Student: What is the target?

Tutor: Quercetin 2,3-dioxygenase from Actinomycetes, possibly just one domain. The site combines loops and strands, with several hydrophobic side chains and an acidic patch.

Student: The target sequence is: MSGGDGRVELRRGADRVRTVHAGCEARHGFSFGAHYDPANTFFGALLAHNDERVAPGAGYDTHAHDEVDLVTWVVSGELAHADSLGNEAVVRPGTVQVLSAGTGVEHAEHCGGTGPVRFVQAWLVPERPLRAPALARRDVAEGLAAGRPLLVASGRAGTGTLPLRRADADLHAARLPAGAEWPLPEAPYLHVFLAAGSADTPAGELGEGDELRATAPLVGSARSASAGSTTITAGPEGAEVLVWAMGSDLRPD

The starting nanobody is: QVQLVESGGGSVQAGGSLRLSCAASGNTDSLGAMGWFRQGPGKEREGVASIYIPIDFTYYTDSVKGRFTISQDNAKNTIYLQMNSLKPEDTAMYFCAGAGGIDLGGFLRSPDIYWGRGTQVTVSS

A model of the two together, with the target as the first chain:
Amino acid sequence: MSGGDGRVELRRGADRVRTVHAGCEARHGFSFGAHYDPANTFFGALLAHNDERVAPGAGYDTHAHDEVDLVTWVVSGELAHADSLGNEAVVRPGTVQVLSAGTGVEHAEHCGGTGPVRFVQAWLVPERPLRAPALARRDVAEGLAAGRPLLVASGRAGTGTLPLRRADADLHAARLPAGAEWPLPEAPYLHVFLAAGSADTPAGELGEGDELRATAPLVGSARSASAGSTTITAGPEGAEVLVWAMGSDLRPD
Amino acid sequence: QVQLVESGGGSVQAGGSLRLSCAASGNTDSLGAMGWFRQGPGKEREGVASIYIPIDFTYYTDSVKGRFTISQDNAKNTIYLQMNSLKPEDTAMYFCAGAGGIDLGGFLRSPDIYWGRGTQVTVSS
Repeated sequence: MSGGDGRVELRRGADRVRTVHAGCEARHGFSFGAHYDPANTFFGALLAHNDERVAPGAGYDTHAHDEVDLVTWVVSGELAHADSLGNEAVVRPGTVQVLSAGTGVEHAEHCGGTGPVRFVQAWLVPERPLRAPALARRDVAEGLAAGRPLLVASGRAGTGTLPLRRADADLHAARLPAGAEWPLPEAPYLHVFLAAGSADTPAGELGEGDELRATAPLVGSARSASAGSTTITAGPEGAEVLVWAMGSDLRPD
Repeated sequence: QVQLVESGGGSVQAGGSLRLSCAASGNTDSLGAMGWFRQGPGKEREGVASIYIPIDFTYYTDSVKGRFTISQDNAKNTIYLQMNSLKPEDTAMYFCAGAGGIDLGGFLRSPDIYWGRGTQVTVSS
């Protein structure tokens, strides 16, 4: 767990700090808004990871972002998105949205249906220099239905996935059937989030809203290329899982 | 509690420069983000620049991009705003602000913002 030996850490969704305001509940994976823990400000290149529940008629009115890639995954319900680039869209389960804020963009996000929306939003810090803002969306419902892990967004060229503006970052998603195994991608930093269902890991069981963070050991002064082999196994109700694989973190060198 | 004390304001001709400082004291362990807001005559208070201290992550409002630079000195719990190429429309009371963590689209979303008393910047033609 010190930088030398690597680390695997389970964090319970029930222990996430919460912001509740005007029909919105956010459960924060990292320090956010009024909540600050200097030991929990980022992991890999992720600066925010919020598990959101928004009631009908509620949401986040127009606000600005610079720099980060905002990656949105809807677990249930519908999320209405509007932005200063002129995009209007409804994000549904099986659709991934990446808003690359770059040099600046405004957007709003509201519950888009008659029932509540549950979504997960991660903020990924991009490489410099910053580029003009852009929105990309991809329907991955057919790929998810296969029950196998799917690369949904990547900073690497030529993957045919949603573009991230950080070359060493990948986002995988899966809807694993009961008992299915997923040998996780190899990377120096892995962030595993259980959006629904349950899964067993070598470090313990993950339930809905729980996460696992794996950091590769140091070799000398450099982070090893892999956090080691980690296989997760979906529980009896299956598992909806989001996995970030990242080559570096946000610490200044 | 947290106290924020601004300094460095004053009068300058258009095209000139000023550097503002904001020193934080008290329970500074609760401050993950700091920044600058301004309020011009007859206008509402607006965000100018902010910094997320742990990773030196910065944000600027469009009207100041390329002219203003926010920076920090972690050892002194102090942030700075270097203001170059000043224009008469930059005339305002400038307020230091502090908040816990990073926030949605700027400081105006957090109900628990700490405010300094402000320092006046006046830019004449």

How do they meet?

Tutor: Numbering each chain sequentially, the nanobody's CDR2 covers target Tyr36, Thr41, Phe42 and Leu47, while CDR3 reaches target Phe32, Gly33 and Trp123. Framework Lys65 forms a salt bridge with target Asp66. All structures and binding outcomes here are computed, not measured. Each round mutates the parent sequence, the best nanobody so far.

Student: We begin with glycine 106 to arginine, at a CDR3 position without steady target contact. Would dropping it mean missing a better binder?

Tutor: No, predicted binding declines sharply, and no reliable pose emerges. Perhaps this loop, as it sits, cannot accommodate arginine.

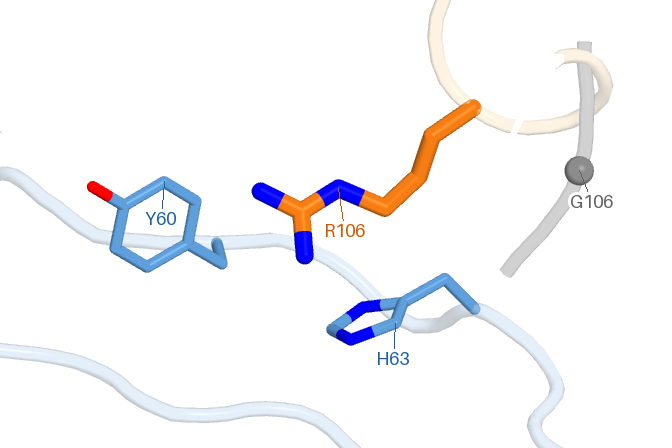
Glycine 106 to arginine near target Tyr60 and His63, with the old side chain gray, the new orange and the target blue. Throughout, dashed lines are the polar contacts of just the one model drawn; the discussion ignores those that don't recur across predictions.

Student: In CDR2, Tyr52 packs against target Tyr36, Thr41 and Leu47, and Tyr59 against Asp66. How would tyrosine 52 to phenylalanine with tyrosine 59 to histidine affect binding?

Tutor: It is expected to impair it, and the pose is uncertain. Both hydroxyls disappear and one ring shrinks; either position could be responsible.

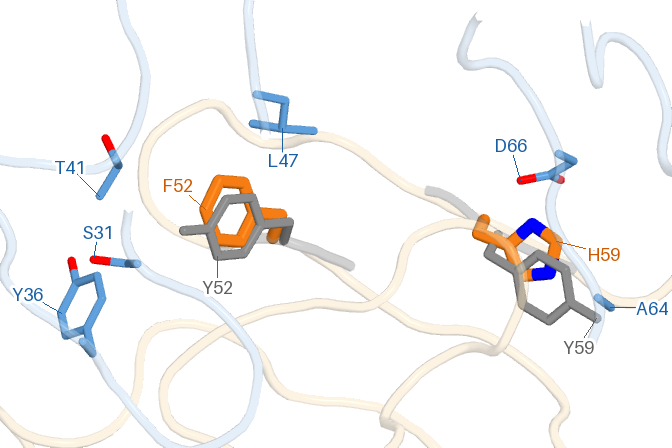
Tyrosine 52 to phenylalanine and tyrosine 59 to histidine, with target Tyr36, Thr41, Leu47 and Asp66.

Student: Pro54 rests on target Tyr36 and Thr41. Ile102 contacts target Phe32, Leu47 and Trp123, and hydrogen-bonds to Gly33, backbone to backbone. Is proline 54 to serine with isoleucine 102 to methionine predicted to bind better?

Tutor: No, far worse, with no dependable placement. Both replacements are more flexible and might loosen the loops, though their effects are inseparable here.

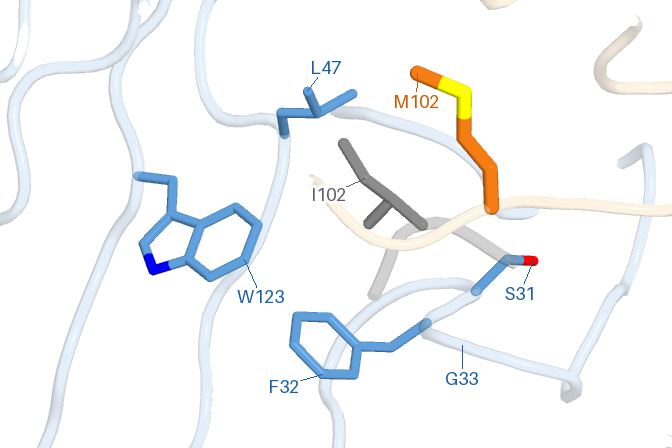
Isoleucine 102 to methionine, with target Phe32, Gly33, Leu47 and Trp123.

Student: Phe57 lies against target Leu47, Glu67 and Val68, while CDR3's Leu108 has no steady partner. Would I lose a better binder by skipping phenylalanine 57 to leucine with leucine 108 to tyrosine?

Tutor: No, predicted binding is about the same, so the parent stays. Leu57 keeps only Glu67, and Tyr108 finds no steady contact. Binder Tyr52 loses target Thr41, and Lys65 loses its salt bridge. Binder Asp103 now packs on target Gly33, possibly compensating a little.

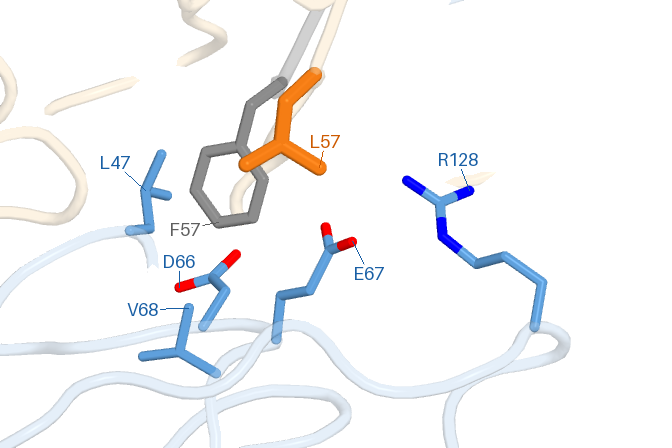
Phenylalanine 57 to leucine, with target Leu47, Glu67 and Val68.

Student: Ile102 sits in that hydrophobic patch, and Asp103 grazes target Phe32, Gly33 and Trp123. What is your estimate for isoleucine 102 to tryptophan with aspartate 103 to serine?

Tutor: Predicted binding weakens, and the model settles on no pose. Tryptophan may be too bulky, or losing aspartate may matter.

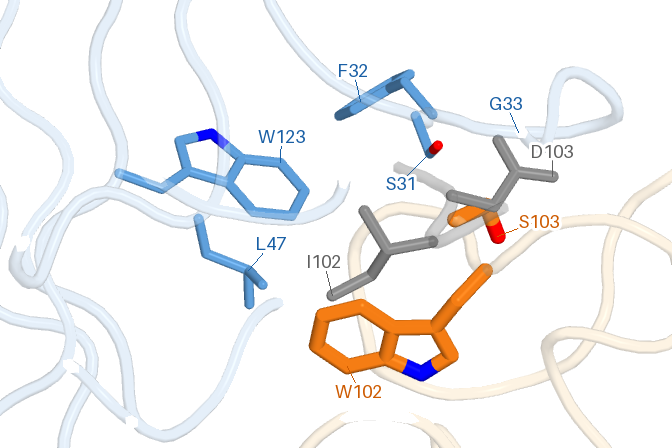
Isoleucine 102 to tryptophan and aspartate 103 to serine, with target Phe32, Gly33 and Trp123.

Student: Is phenylalanine 57 to leucine alone, replacing the ring against target Leu47, Glu67 and Val68, predicted to bind better?

Tutor: No, far worse, without a trustworthy pose. Leucine probably covers that surface less fully. Tyr108 apparently offset this earlier, though its contacts don't explain how.

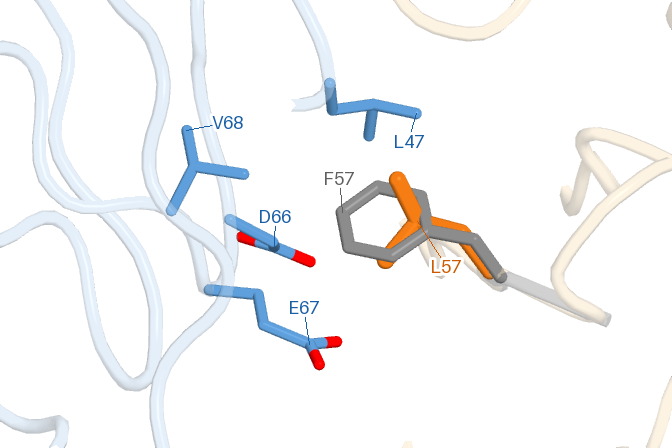
Phenylalanine 57 to leucine, beside target Leu47, Asp66, Glu67 and Val68.

Student: CDR3's Gly100 brushes the target loop from Gly33 to Tyr36. Is glycine 100 to leucine worth keeping?

Tutor: No, expected binding falls steeply, and placement is unreliable. Such a close approach may leave no room for a side chain.

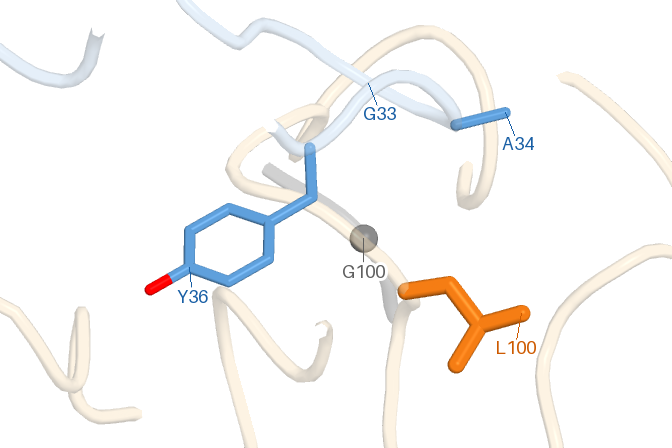
Glycine 100 to leucine, with target Gly33, Ala34 and Tyr36.

Student: Gly101 shares a backbone hydrogen bond with target Gly33. Does glycine 101 to glutamate improve, impair or maintain predicted binding?

Tutor: It likely impairs it greatly, leaving no convincing pose. Added bulk and charge could obstruct the meeting of backbones.

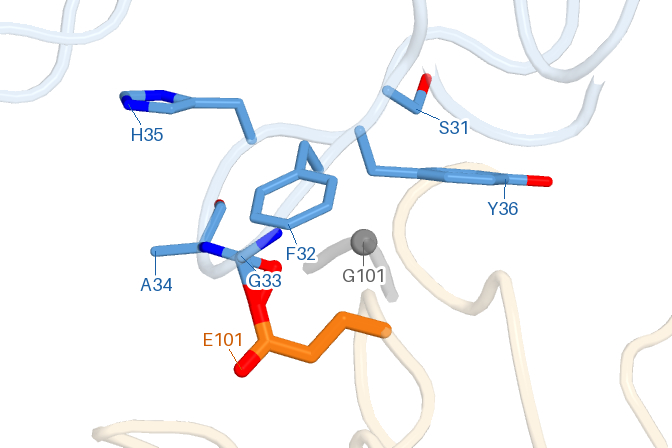
Glycine 101 to glutamate, with the target loop from Ser31 to Tyr36.

Student: Next is isoleucine 102 to proline with leucine 108 to tyrosine. Ile102 touches target Phe32, Gly33, Leu47 and Trp123; Leu108 touches nothing steadily. Is this predicted to be the better binder?

Tutor: Yes, and it becomes the parent sequence. The pose shifts. Pro102 keeps Phe32 and Leu47 but loses Trp123 and the Gly33 hydrogen bond, while Tyr108 skims target His63. Binder Gly100 and Asp103 now hydrogen-bond to Gly33's backbone, and binder Arg109 forms a salt bridge with target Glu52. Binder Ile55 and Phe57 lose Leu47, and Phe57 also loses Val68. Proline may stiffen CDR3 in a useful shape, but neither mutation can take sole credit.

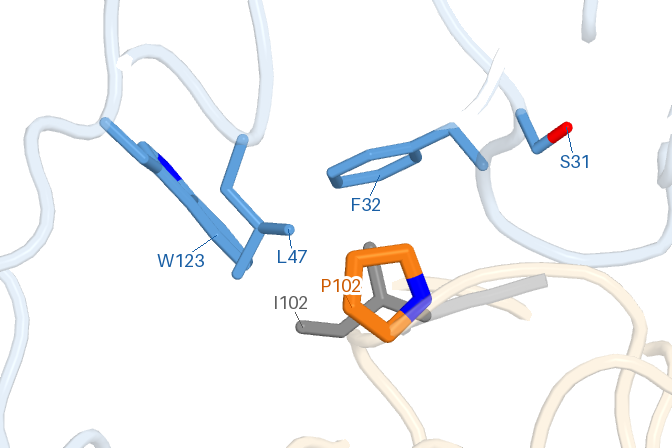
Isoleucine 102 to proline, with target Phe32, Leu47 and Trp123.

Student: Tyr52 now packs against target Thr41 and Leu47. If I discard tyrosine 52 to glycine, do I miss a better binder?

Tutor: No, predicted binding is much poorer, with no credible pose. Removing the ring probably leaves a gap.

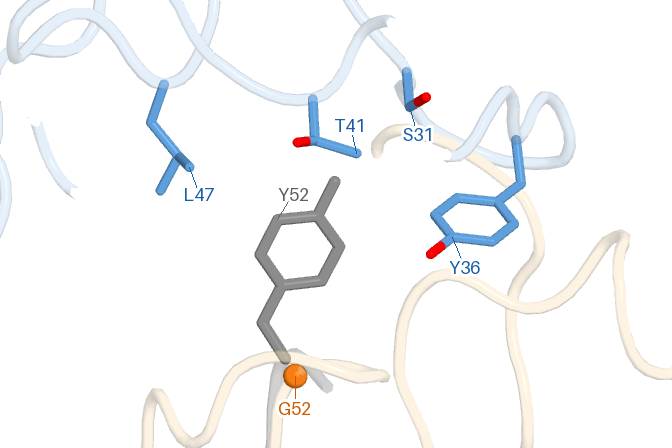
Tyrosine 52 to glycine, with target Tyr36, Thr41 and Leu47.

Student: Pro54 still meets target Tyr36 and Thr41, and CDR3's Phe107 grazes Ala64. What do you expect from proline 54 to methionine with phenylalanine 107 to tryptophan?

Tutor: A large predicted loss, and the pose is unresolved. Both variants replacing Pro54 fare badly, suggesting its rigid ring matters, but each carries a second mutation.

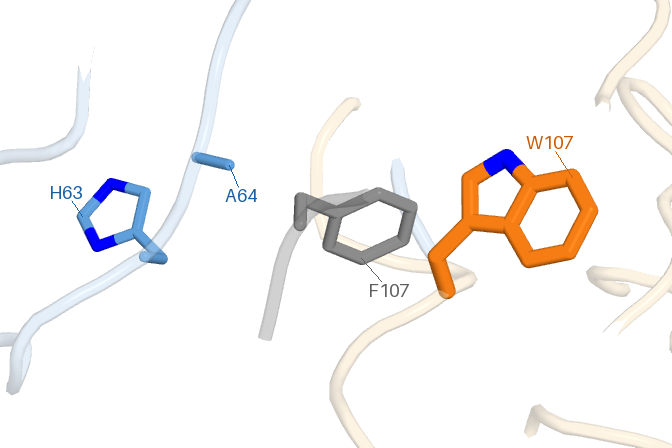
Phenylalanine 107 to tryptophan, with target His63 and Ala64.

Student: Gly100 now hydrogen-bonds to target Gly33, and Tyr108 skims His63. Is glycine 100 to glutamate with tyrosine 108 to tryptophan predicted to do better?

Tutor: No, far worse, without a dependable pose. Crowding at 100 would fit the leucine result, although tryptophan may contribute.

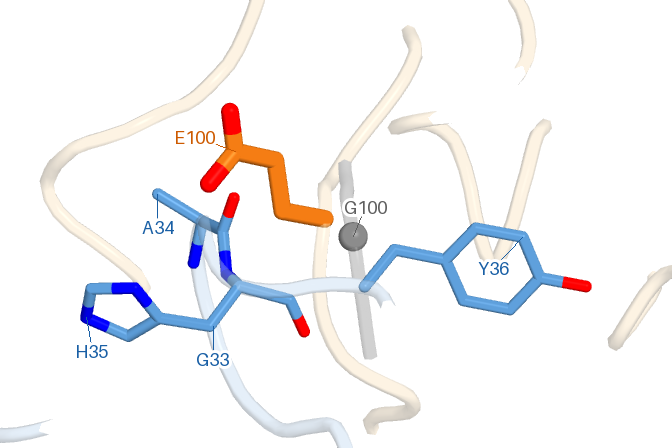
Glycine 100 to glutamate, with target Gly33, Ala34, His35 and Tyr36.

Student: The binder's Gly32, in CDR1, lightly touches target Tyr36. Asp103 packs on target Phe32 and hydrogen-bonds to Gly33. Should I keep glycine 32 to serine with aspartate 103 to alanine?

Tutor: No, predicted binding drops heavily, and placement is uncertain. Alanine's side chain cannot hydrogen-bond, which may explain it, though serine could also crowd CDR1.

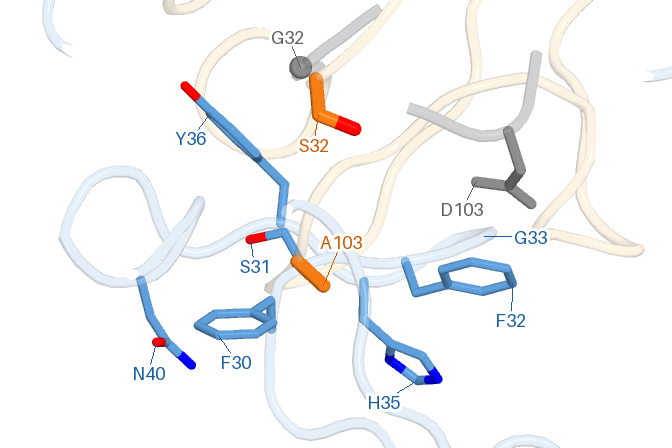
Aspartate 103 to alanine and glycine 32 to serine, with target Phe32, Gly33 and Tyr36.

Student: CDR1's Leu31 brushes target Tyr36, and Gly106 now shares a backbone hydrogen bond with target Ala64. How would leucine 31 to isoleucine with glycine 106 to arginine fare?

Tutor: Predicted binding improves, and both mutations enter the parent sequence. Ile31 still only brushes Tyr36. Arg106 trades the Ala64 bond for a salt bridge with target Asp66 and packing on Trp123. Binder Ile55 and Phe57 recover their lost contacts, while Arg109 leaves target His63 and Pro111 leaves target His21. Arginine fared badly in the starting design, so the shifted pose may be what lets it fit, although Ile31 could contribute.

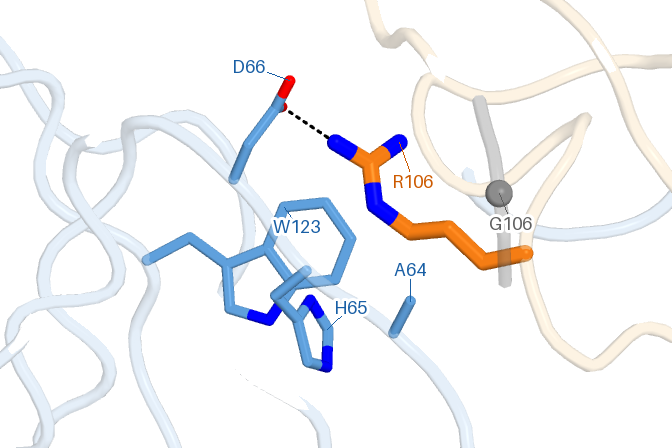
Glycine 106 to arginine, with target Ala64, His65, Asp66 and Trp123.

Student: Tyr108 has no steady target contact in this parent. Is tyrosine 108 to asparagine predicted to bind better?

Tutor: Yes, and it is carried forward. Asn108 has no steady contact either, but binder Arg106 gains a hydrogen bond to the backbone of target Asp66. The benefit is probably indirect, perhaps through how CDR3 settles.

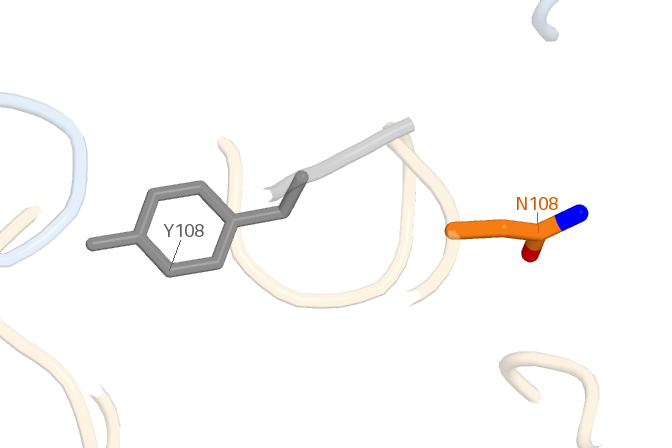
Tyrosine 108 to asparagine, with no target residue close enough to draw.

Student: Which design is best overall?

Tutor: That last one, carrying Ile31, Pro102, Arg106 and Asn108. It is predicted to bind far better than the start, with a confidently modelled interface.

Its sequence is: QVQLVESGGGSVQAGGSLRLSCAASGNTDSIGAMGWFRQGPGKEREGVASIYIPIDFTYYTDSVKGRFTISQDNAKNTIYLQMNSLKPEDTAMYFCAGAGGPDLGRFNRSPDIYWGRGTQVTVSS

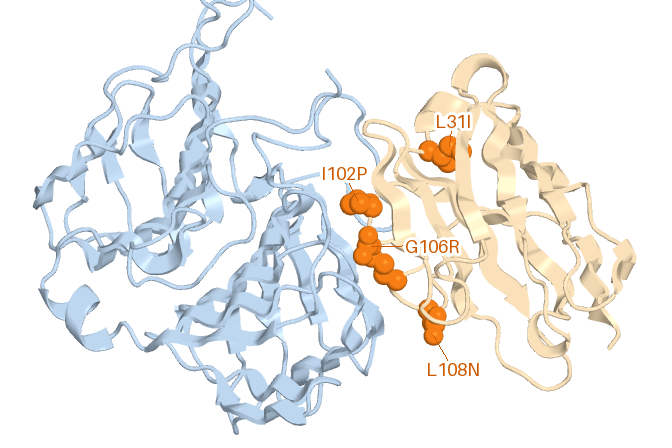
The final complex, target pale blue and binder pale orange, with side chains that differ from the start as orange spheres.

Student: What does this target want from a binder?

Tutor: The predictions favor aromatic and hydrophobic packing from CDR2: Tyr52, Pro54, Ile55 and Phe57 across target Tyr36, Thr41, Phe42, Leu47 and Val68. In CDR3 they favor glycines at 100 and 101, whose backbones join Asp103 in hydrogen-bonding to target Gly33. Compact Pro102 fits against target Phe32, Leu47 and Trp123, while Phe107 covers Phe32 and His63.

Target Asp66 suits positive partners, Lys65 and Arg106, with Tyr59 alongside, though arginine is favored only in the later setting. There, position 108 does better with small, polar asparagine than with tyrosine. The predictions discourage bulky or charged residues at 100 and 101, and shrinking the rings at 52 or 57. Replacing Pro54 or Asp103 also looks risky, on evidence from paired mutations only.